# Designing a minibinder against a short-chain dehydrogenase

An exposed β-strand beside a hydrophobic helix face poses a double chemical problem. The strand's backbone needs hydrogen-bond partners, the helix needs nonpolar cover, and any polar group buried along the way must be compensated for the water it loses. The target here, a fungal short-chain dehydrogenase or one domain of it, presented such a site to a 72-residue minibinder.

Target sequence: MSVPERTLTEDGIEMHLATNHIGHFLLTNLVMPKLIAAAQRGPRGATRVINVSSLSPTFATMRWSDVNFDKINRELPESEQPNYDVHRRWGTVEPENKAYIPLEGYNQSKVANILFGIAANKRLYEKHGILSVGLHPGIMQTELGRTTSQEAVDAVGAMFASGAFAFRSLGAGGATSLVAALDPKLKPGEIKDGKENYGSYLVDCQISDKAQPLAVSSSEAEKLWELSEELVHEKFAW

Starting binder: GDSPERAVLILDSFFDESDGSFEMRVRLVDFDDDDDSFEVFFVSFDFENETVDFSTFGDDDILEEFRRRFFR

The two are predicted to dock like this:
């Protein structure tokens, strides 16, 4: 799940952010022409980018002033500080006094997975009809992601749609990914009860309102897109 | 065809603590009137040798551009 020692890539990017976010950002943008071509031939919101995240967005935010974990946590702006109670519960001694906590490196990258989708929606939905959503896959890894059978995808979808659902023991994570991929009611996030981007984060096959406000903030999503372009040394306009 | 045309890209990544590797699981599903097709590939990062390995089943040009940009 997380890298035990603080590790930077050759380009000076902390390893979780580099792989879990920058890798996704770059690959999605390189695939984008295929997605745009498909979207032109289908209804709005049918072509999608699904960002597999975690529960981290419910208790973490971006570490903007210190993305590489160089600074002691309590010295950060309050909005960028880790959730210390969570880290104590998972066994971190004096989390306020540490710079790098492996789980927090992971948490930042999973928040980035959600913010990426929000920035993608702003750029892609009105112009190209492409929808992006993020999700928590559940406690167990989904075997559906390792199983590439078209028949399995169709069978699970049909069983879910019919209401005669008899899903195998993979847990809710596989079903949530299929809902994100296939549910025609999903759309770009909207303001609900004063919260931004309601609709951008799914948990247990449902839209969740439990993400931290900054983990679903439109302004945070724009900062992330711009940072990501800087880190890959390329701008992507669609 | 009966189903609307669409493409779905699903991206997931994980760190394997047993061997210290990062892997990205990429699933691109392309629904088509005559042929429902999809590509699944895994991206394995090798930071010691600065390489990215792909399980084949994808667009070679896109994968080469990804390798070039990611380890530039």
């Amino acid at each position: 799940m997380s890298v035990p020692e603080r590790t930077l890539t050759e380009d000076g990017i902390e390893m979780h952010l580099a792989t879990n976010h920058i890798g996704h950002f770059l690959l999605t943008n390189l695939v984008m022409p295929k997605l745009i071509a498909a979207a032109q031939r289908g209804p709005r919101g049918a072509t999608r980018v699904i960002n597999v995240s975690s529960l981290s967005p419910t208790f973490a935010t971006m570490r903007w002033s210190d993305v590489n974990f160089d600074k002691i946590n309590r010295e950060l702006p309050e909005s960028e500080q880790p959730n210390y109670d969570v880290h104590r519960r998972w066994g971190t001694v004096e989390p306020e006094n540490k710079a790098y906590i492996p789980l927090e490196g992971y948490n930042q990258s999973k928040v980035a997975n959600i913010l990426f989708g929000i920035a993608a929606n702003k750029r892609l939905y009105e112009k190209h009809g492409i929808l992006s959503v993020g999700l928590h896959p559940g406690i167990m890894q989904t075997e559906l992601g390792r199983t590439t059978s078209q028949e399995a995808v169709d069978a699970v979808g049909a069983m879910f749609a019919s209401g005669a659902f008899a899903f195998r023991s993979l847990g809710a994570g596989g079903a949530t990914s299929l809902v994100a991929a296939l549910d025609p009611k999903l759309k770009p996030g909207e303001i609900k009860d004063g919260k931004e981007n309601y609709g951008s984060y799914l948990v247990d096959c449902q839209i969740s309102d439990k993400a931290q406000p900054l983990a679903v903030s439109s302004s945070e999503a724009e900062k992330l897109w711009e940072l990501s372009e800087e880190l890959v040394h390329e701008k992507f306009a669609w | 065809g009966d189903s609307p045309e669409r493409a779905v890209l699903i991206l997931d990544s994980f760190f394997d603590e047993s061997d210290g590797s990062f892997e990205m699981r990429v699933r691109l599903v392309d629904f088509d009137d005559d042929d429902d097709s999809f590509e699944v590939f895994f991206v394995s990062f090798d930071f010691e040798n600065e390489t990215v390995d792909f399980s084949t089943f994808g667009d070679d040009d896109i994968l080469e551009e990804f390798r070039r940009r990611f380890f530039r």

All structures and effects came from calculation, and none was measured in an experiment. Each variant was built on the incumbent, the best design up to that point, and compared with it. Edits always refer to binder residues.

## 1. Asp36Val and Arg69Lys

Asp36 had no stable contact, while Arg69 lay against target Leu26 and Leu30 and formed a salt bridge with Glu234. Introduced into the incumbent, the pair produced no net change in predicted binding, and the starting design stayed. Lys69 kept the bridge and the Leu26 contact, and Val36 only grazed target Met159. One long cation apparently substituted for another.

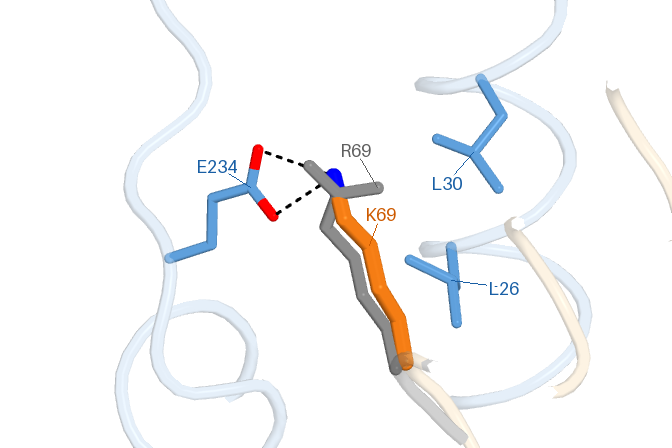
Arg69Lys beside target Leu26, Leu30 and Glu234, with the old side chain gray, the new one orange and target residues blue. Here and below, any dashes link polar atoms that lie close in one sampled model; the description keeps to bonds found in a majority of the models.

## 2. Glu17Phe and Ser37Thr

Glu17 hydrogen-bonded to the backbone of target Met1, and Ser37 had no lasting partner. When both edits were introduced, predicted binding was weakened. Phe17 rested on target Val3 and Pro4, and Thr37 remained unengaged. Binder Phe15 lost its backbone bond to target Met1, so the new packing may have come at the expense of polar anchoring.

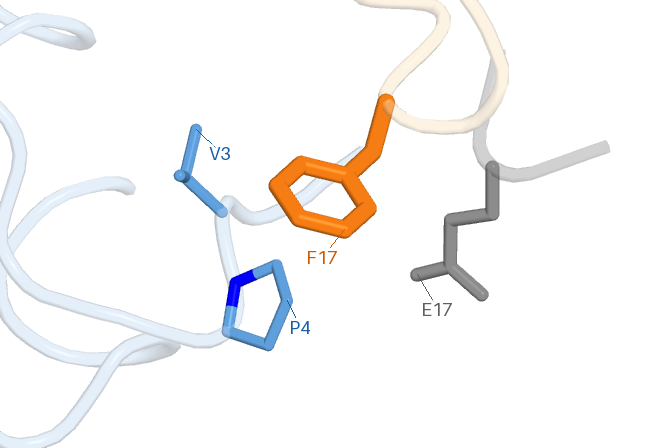
Glu17Phe near target Val3 and Pro4, with the old binder laid onto the new pose.

## 3. Ala7Thr, Leu9Phe and Leu28Ile

Ala7 and Leu9 paired through their backbones with target Arg48 and Ile50. Leu9 also packed against target Thr28 and Leu35, and binder Leu28 brushed Val31, Lys34 and Leu35. With these edits in place, the binder was predicted to underperform the incumbent badly. The strand pairing survived and Phe9 reached additional helix residues, but Thr7 lost the backbone bond to target Thr47 and Ile28 disengaged. Extra bulk may have fitted poorly between strand and helix.

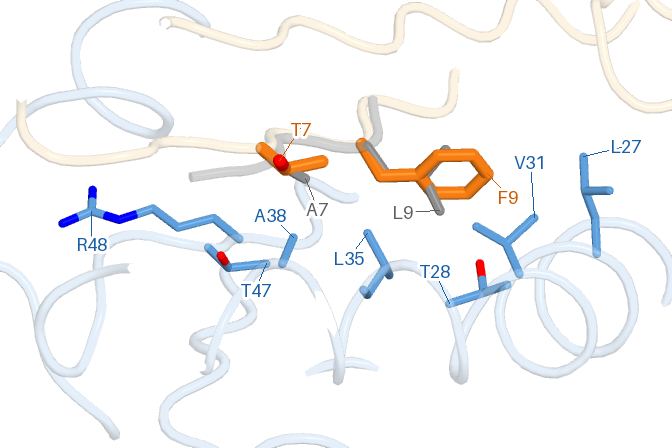
Leu9Phe and Ala7Thr with target Leu27, Thr28, Val31, Leu35, Ala38, Thr47 and Arg48.

## 4. Arg25Tyr and Phe70Tyr

Arg25 had no steady partner, while Phe70 sat on target Ala18 and Gly23. Given these edits, computed binding dropped. Tyr70 kept that packing, added target Leu26 and hydrogen-bonded to the Ala18 backbone, while Tyr25 skimmed Arg168. The new bond may not have repaid the cost of desolvating a hydroxyl.

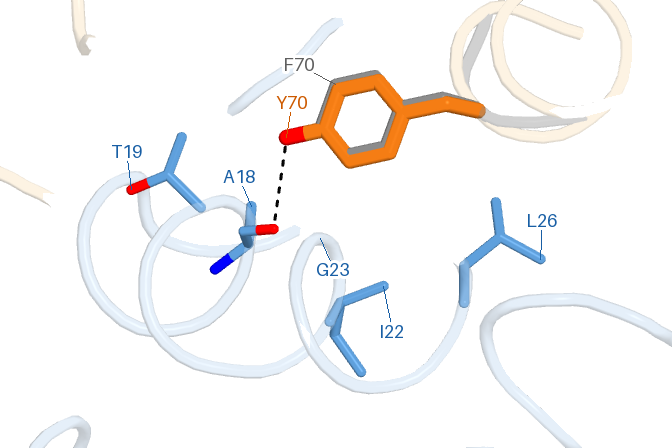
Phe70Tyr with target Ala18, Thr19, Ile22, Gly23 and Leu26.

## 5. Asp12His and Phe66Leu

Asp12 touched target Val52, and Phe66 covered Gly23, Leu26, Leu27 and Leu30. Relative to the incumbent, predicted binding deteriorated. His12 still touched target Val52, but Leu66 reached only Leu27 and Leu30. Reduced cover of the helix was a plausible cause.

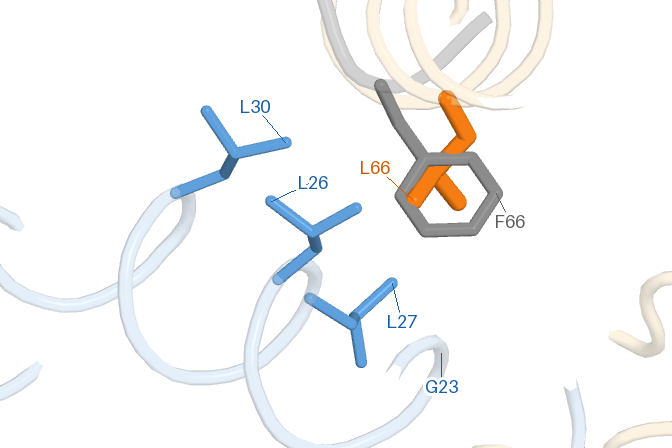
Phe66Leu with target Gly23, Leu26, Leu27 and Leu30.

## 6. Glu17Thr and Arg69Asn

Glu17 bonded to target Met1, and Arg69 combined leucine packing with the bridge to target Glu234. As long as these edits were included, the binder was expected to fall far short of the incumbent. Thr17 scarcely reached target Ser2, and Asn69 retained only Leu26. Binder Glu65 now lay near target Glu234, suggesting that the lost cation had also offset repulsion between acids.

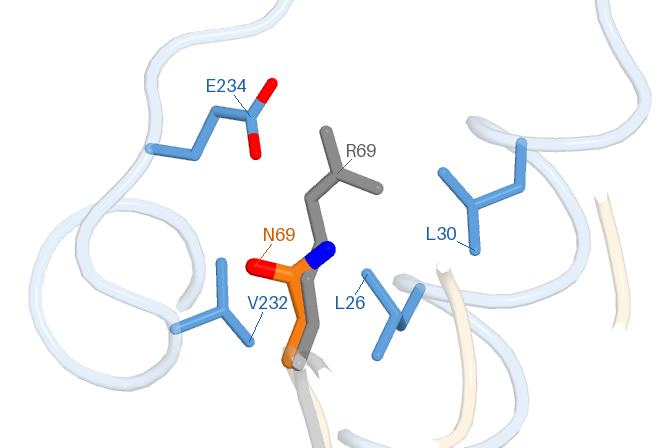
Arg69Asn with target Leu26, Leu30, Val232 and Glu234.

## 7. Phe22Pro, Arg27Leu and Asp36Gly

Phe22 packed against target Val3, Met15, His16 and Thr19, whereas Arg27 and Asp36 were unengaged. Introduced together, the edits produced no net change in modelled binding and were not retained. Pro22 kept only target Thr19, Leu27 of the binder grazed target Val156, and Gly36 stayed free. Binder Phe15 took over target Met15 and His16, and binder Asp12 bridged to Lys110, perhaps compensating for the lost ring.

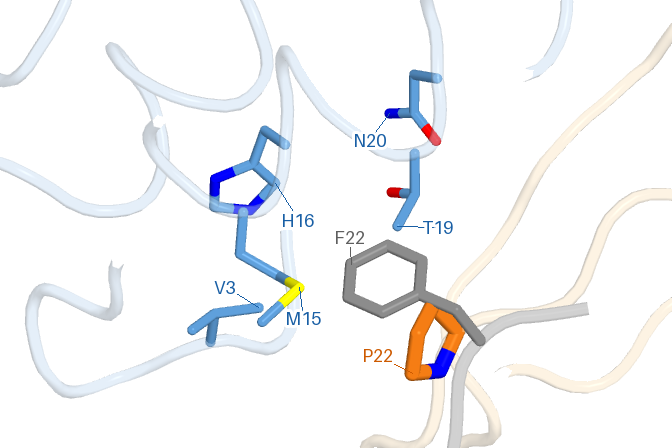
Phe22Pro with target Val3, Met15, His16, Thr19 and Asn20.

## 8. Ser3Lys, Phe14Tyr and Arg25Glu

Ser3 and Arg25 made no steady contact, and Phe14 lightly touched target Asn20. When the edits were introduced, predicted binding improved, and this variant became the incumbent. Lys3 packed against target Arg41, to which binder Pro4 gained a backbone hydrogen bond. Tyr14 still only brushed target Asn20, and Glu25 found no partner. A better-seated binder N-terminus may have helped, but no edit was tested alone.

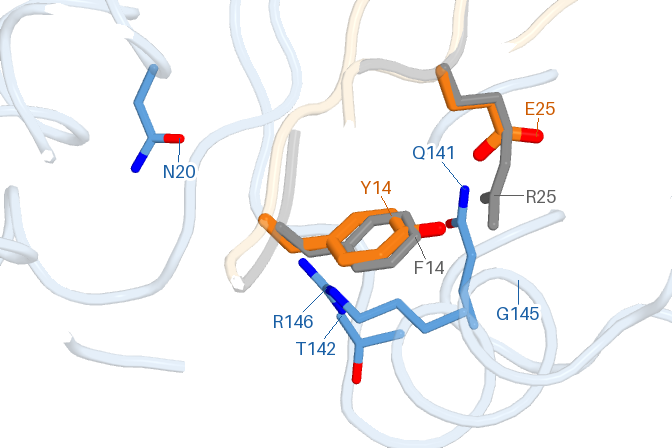
Arg25Glu and Phe14Tyr with target Asn20, Gln141, Thr142, Gly145 and Arg146.

## 9. Phe38Met and Thr56Lys

Neither Phe38 nor Thr56 held a stable contact. With the edits in place, the binder appeared in the model to match the incumbent, which was kept. Met38 reached target Phe165 and Lys56 remained free. The added peripheral contact seemed to be worth little.

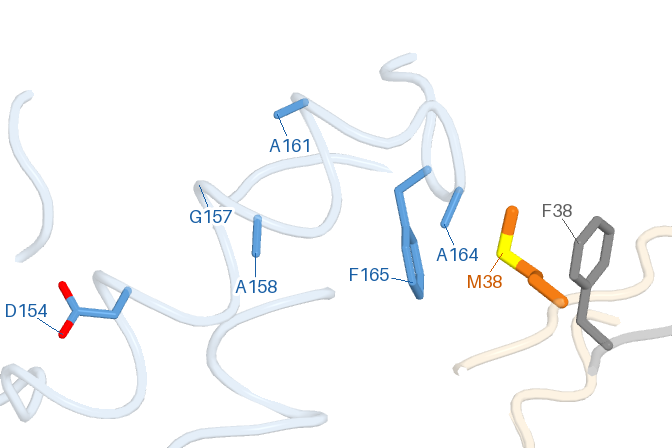
Phe38Met with target Gly157, Ala158, Ala161, Ala164 and Phe165.

## 10. Tyr14Phe, Phe15Asp and Thr56His

Tyr14 brushed target Asn20, Phe15 lay on Ser2, Val3 and Pro4, and binder Thr56 was unengaged. Given these edits, predicted binding dropped sharply. Asp15 hydrogen-bonded to target Ser2 but abandoned Val3 and Pro4, while Phe14 and His56 had no steady partners. Exposed hydrogen bonds compete with water, so they were probably poor replacements for aromatic packing.

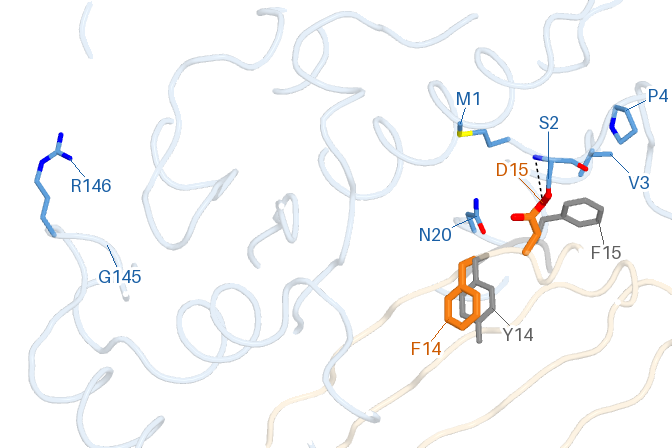
Phe15Asp and Tyr14Phe with target Met1, Ser2, Val3, Pro4 and Asn20.

## 11. Arg6Tyr and Phe45Arg

Arg6 rested on target Ala46, and Phe45 on Thr19. Relative to the incumbent, computed binding deteriorated severely. Tyr6 added target Thr47, while Arg45 moved to Met15 without finding a salt bridge. An unpaired charge on a nonpolar patch may have been costly, as may the loss of binder Pro4's bond to target Arg41.

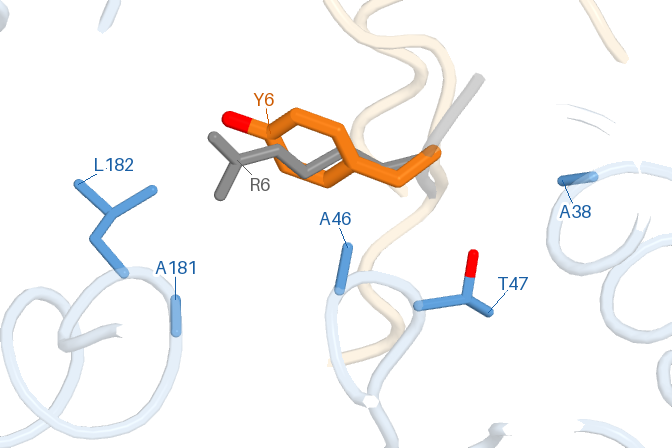
Arg6Tyr with target Ala38, Ala46, Thr47, Ala181 and Leu182.

## 12. Pro4Ser, Glu50Gly and Phe70Ile

Pro4 bonded through its backbone to target Arg41, Glu50 sat near the like-charged Glu10, and Phe70 covered Ala18, Ile22, Gly23 and Leu26. With these edits included, the binder was expected to underperform the incumbent. Ser4 kept the bond and Gly50 removed the repulsion, but Ile70 left target Ala18 and Gly23. Lost packing, or glycine's flexibility in a strand, may have outweighed the relief.

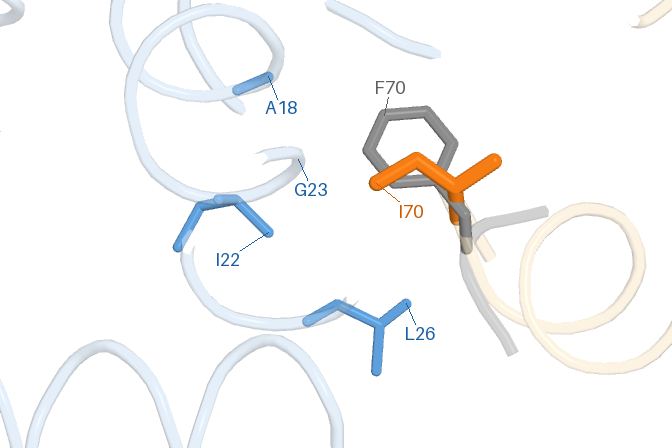
Phe70Ile with target Ala18, Ile22, Gly23 and Leu26.

## 13. Phe22Leu and Asp36Gly

Phe22 touched target Val3, Met15 and Thr19, and Asp36 had no partner. Introduced into the incumbent, the pair produced a loss in predicted binding. Leu22 gave up target Val3, Gly36 stayed free, and binder Val8 left target Arg48. These contacts did not clearly explain the result, since proline at position 22 had been tolerated alongside Gly36.

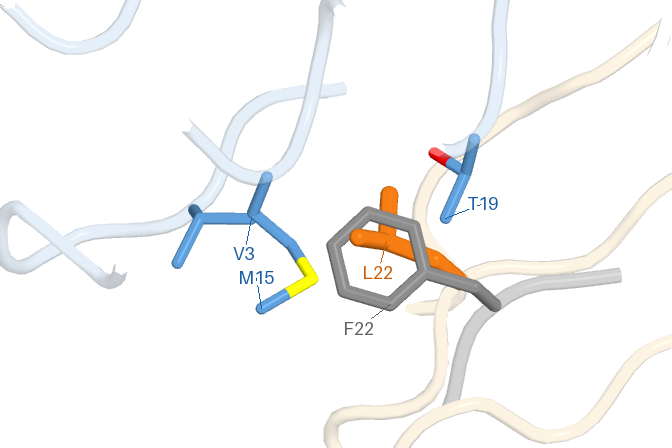
Phe22Leu with target Val3, Met15 and Thr19.

## 14. Lys3Asp and Phe70Val

Lys3 lay against target Arg41, and Phe70 spanned the helix from Ala18 to Leu26. When both edits were introduced, modelled binding was weakened. Asp3 made no steady contact, binder Pro4 lost its bond to target Arg41, and Val70 merely grazed Leu26. Both shorter side chains apparently lacked the necessary reach.

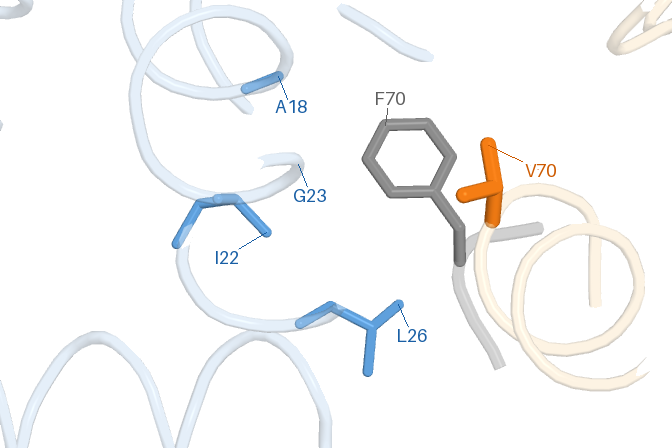
Phe70Val with target Ala18, Ile22, Gly23 and Leu26.

## 15. Val26Asp and Glu50Arg

Val26 packed against target Leu27, and Glu50 still faced target Glu10. With these edits in place, the binder was predicted to outbind the incumbent, and replaced it. Asp26 kept the Leu27 contact and hydrogen-bonded to target His24, while Arg50 removed the like-charge pair without gaining a steady partner. Either could have helped, as could a shift in pose that brought binder Leu9 and Leu11 onto target Val49.

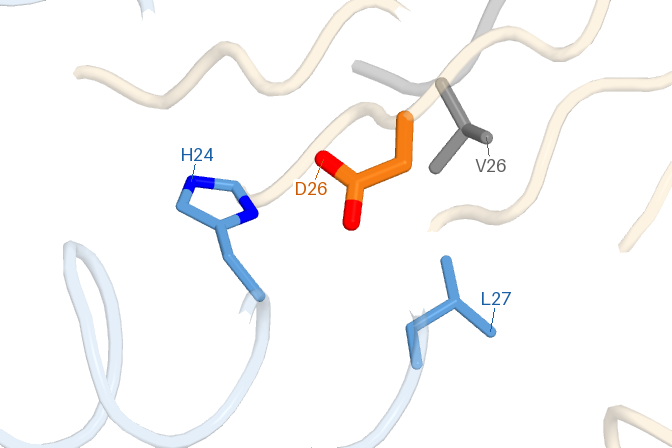
Val26Asp with target His24 and Leu27.

## 16. Val8Ile and Phe22Leu

Val8 touched target Ala181, and in the shifted pose Phe22 lay on Thr19 and Asn20. Given these edits, predicted binding rose, and both were carried forward. Ile8 added target Arg48 and Leu170, Leu22 reached Val3, Met15, His16 and Thr19, and binder Ser13 gained hydrogen bonds to target Lys110. Because Phe22Leu had also appeared in a losing variant, the gain probably depended on Ile8 or on the altered background.

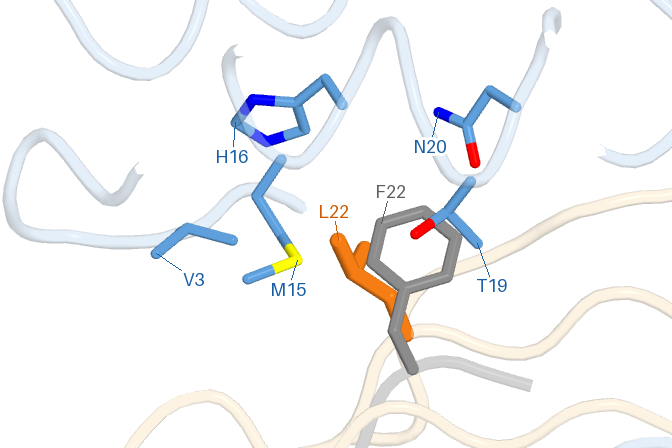
Phe22Leu with target Val3, Met15, His16, Thr19 and Asn20.

## 17. Ile10Met and Val43Ser

Ile10 packed against target Ile50 and Leu170, while Val43 had no stable contact. Relative to the incumbent, predicted binding deteriorated greatly. Met10 traded target Leu170 for Val52, Ser43 stayed unengaged, and the pose moved, breaking binder Ser13's bond to target His24. Both edits removed β-branched residues, which favor strands, so the binder's sheet may have been less well supported.

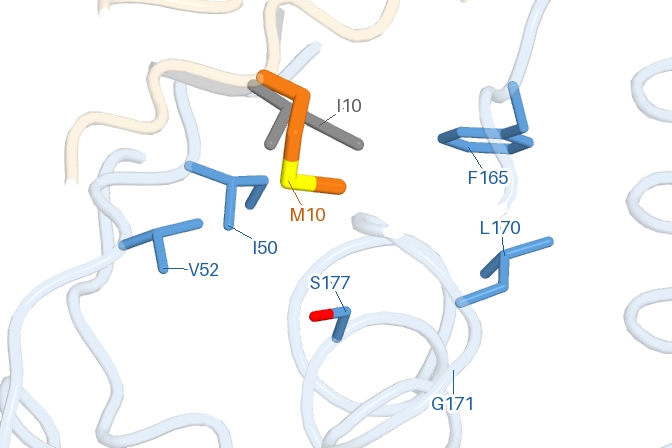
Ile10Met with target Ile50, Val52, Phe165 and Leu170.

## The best design

Variant 16 was the best overall, with a confidently modelled interface and far better predicted binding than the start. It carried Ser3Lys, Val8Ile, Phe14Tyr, Phe22Leu, Arg25Glu, Val26Asp and Glu50Arg.

Final binder: GDKPERAILILDSYFDESDGSLEMEDRLVDFDDDDDSFEVFFVSFDFENRTVDFSTFGDDDILEEFRRRFFR

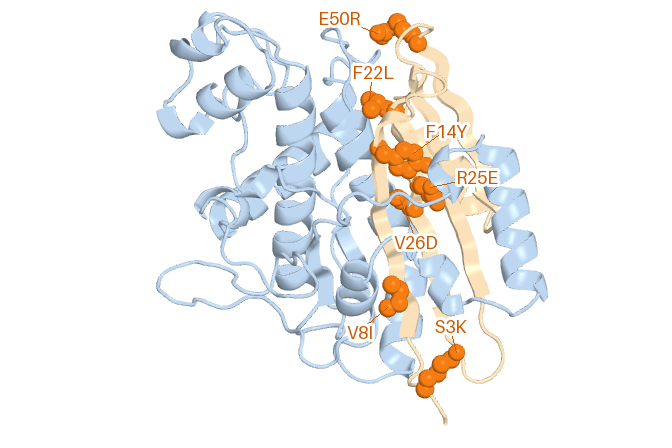
The final complex, with the target pale blue, the binder pale orange and side chains that differ from the start as orange spheres.

## What the target wants

The predictions favored a binder strand whose positions 7, 9 and 11 paired with target Arg48, Ile50 and Val52, with alanine at 7 and branched aliphatic side chains at 8 to 11. They favored phenylalanine at binder positions 66 and 70 over the target helix, and nonpolar cover from 15 and 45 near the target's N-terminus and Met15. Position 22 depended on its surroundings.

Polar groups fared best with specific partners: a long cation at binder position 69 for target Glu234, Asp26 for target His24, and Ser13 for target Asn20, His24 and Lys110. The results argued against shrinking the helix-covering rings, placing unpaired charges on nonpolar patches, adding bulk at binder positions 7 and 9, and leaving an acid facing target Glu10. Since every variant combined edits, these preferences remained inferences from the models.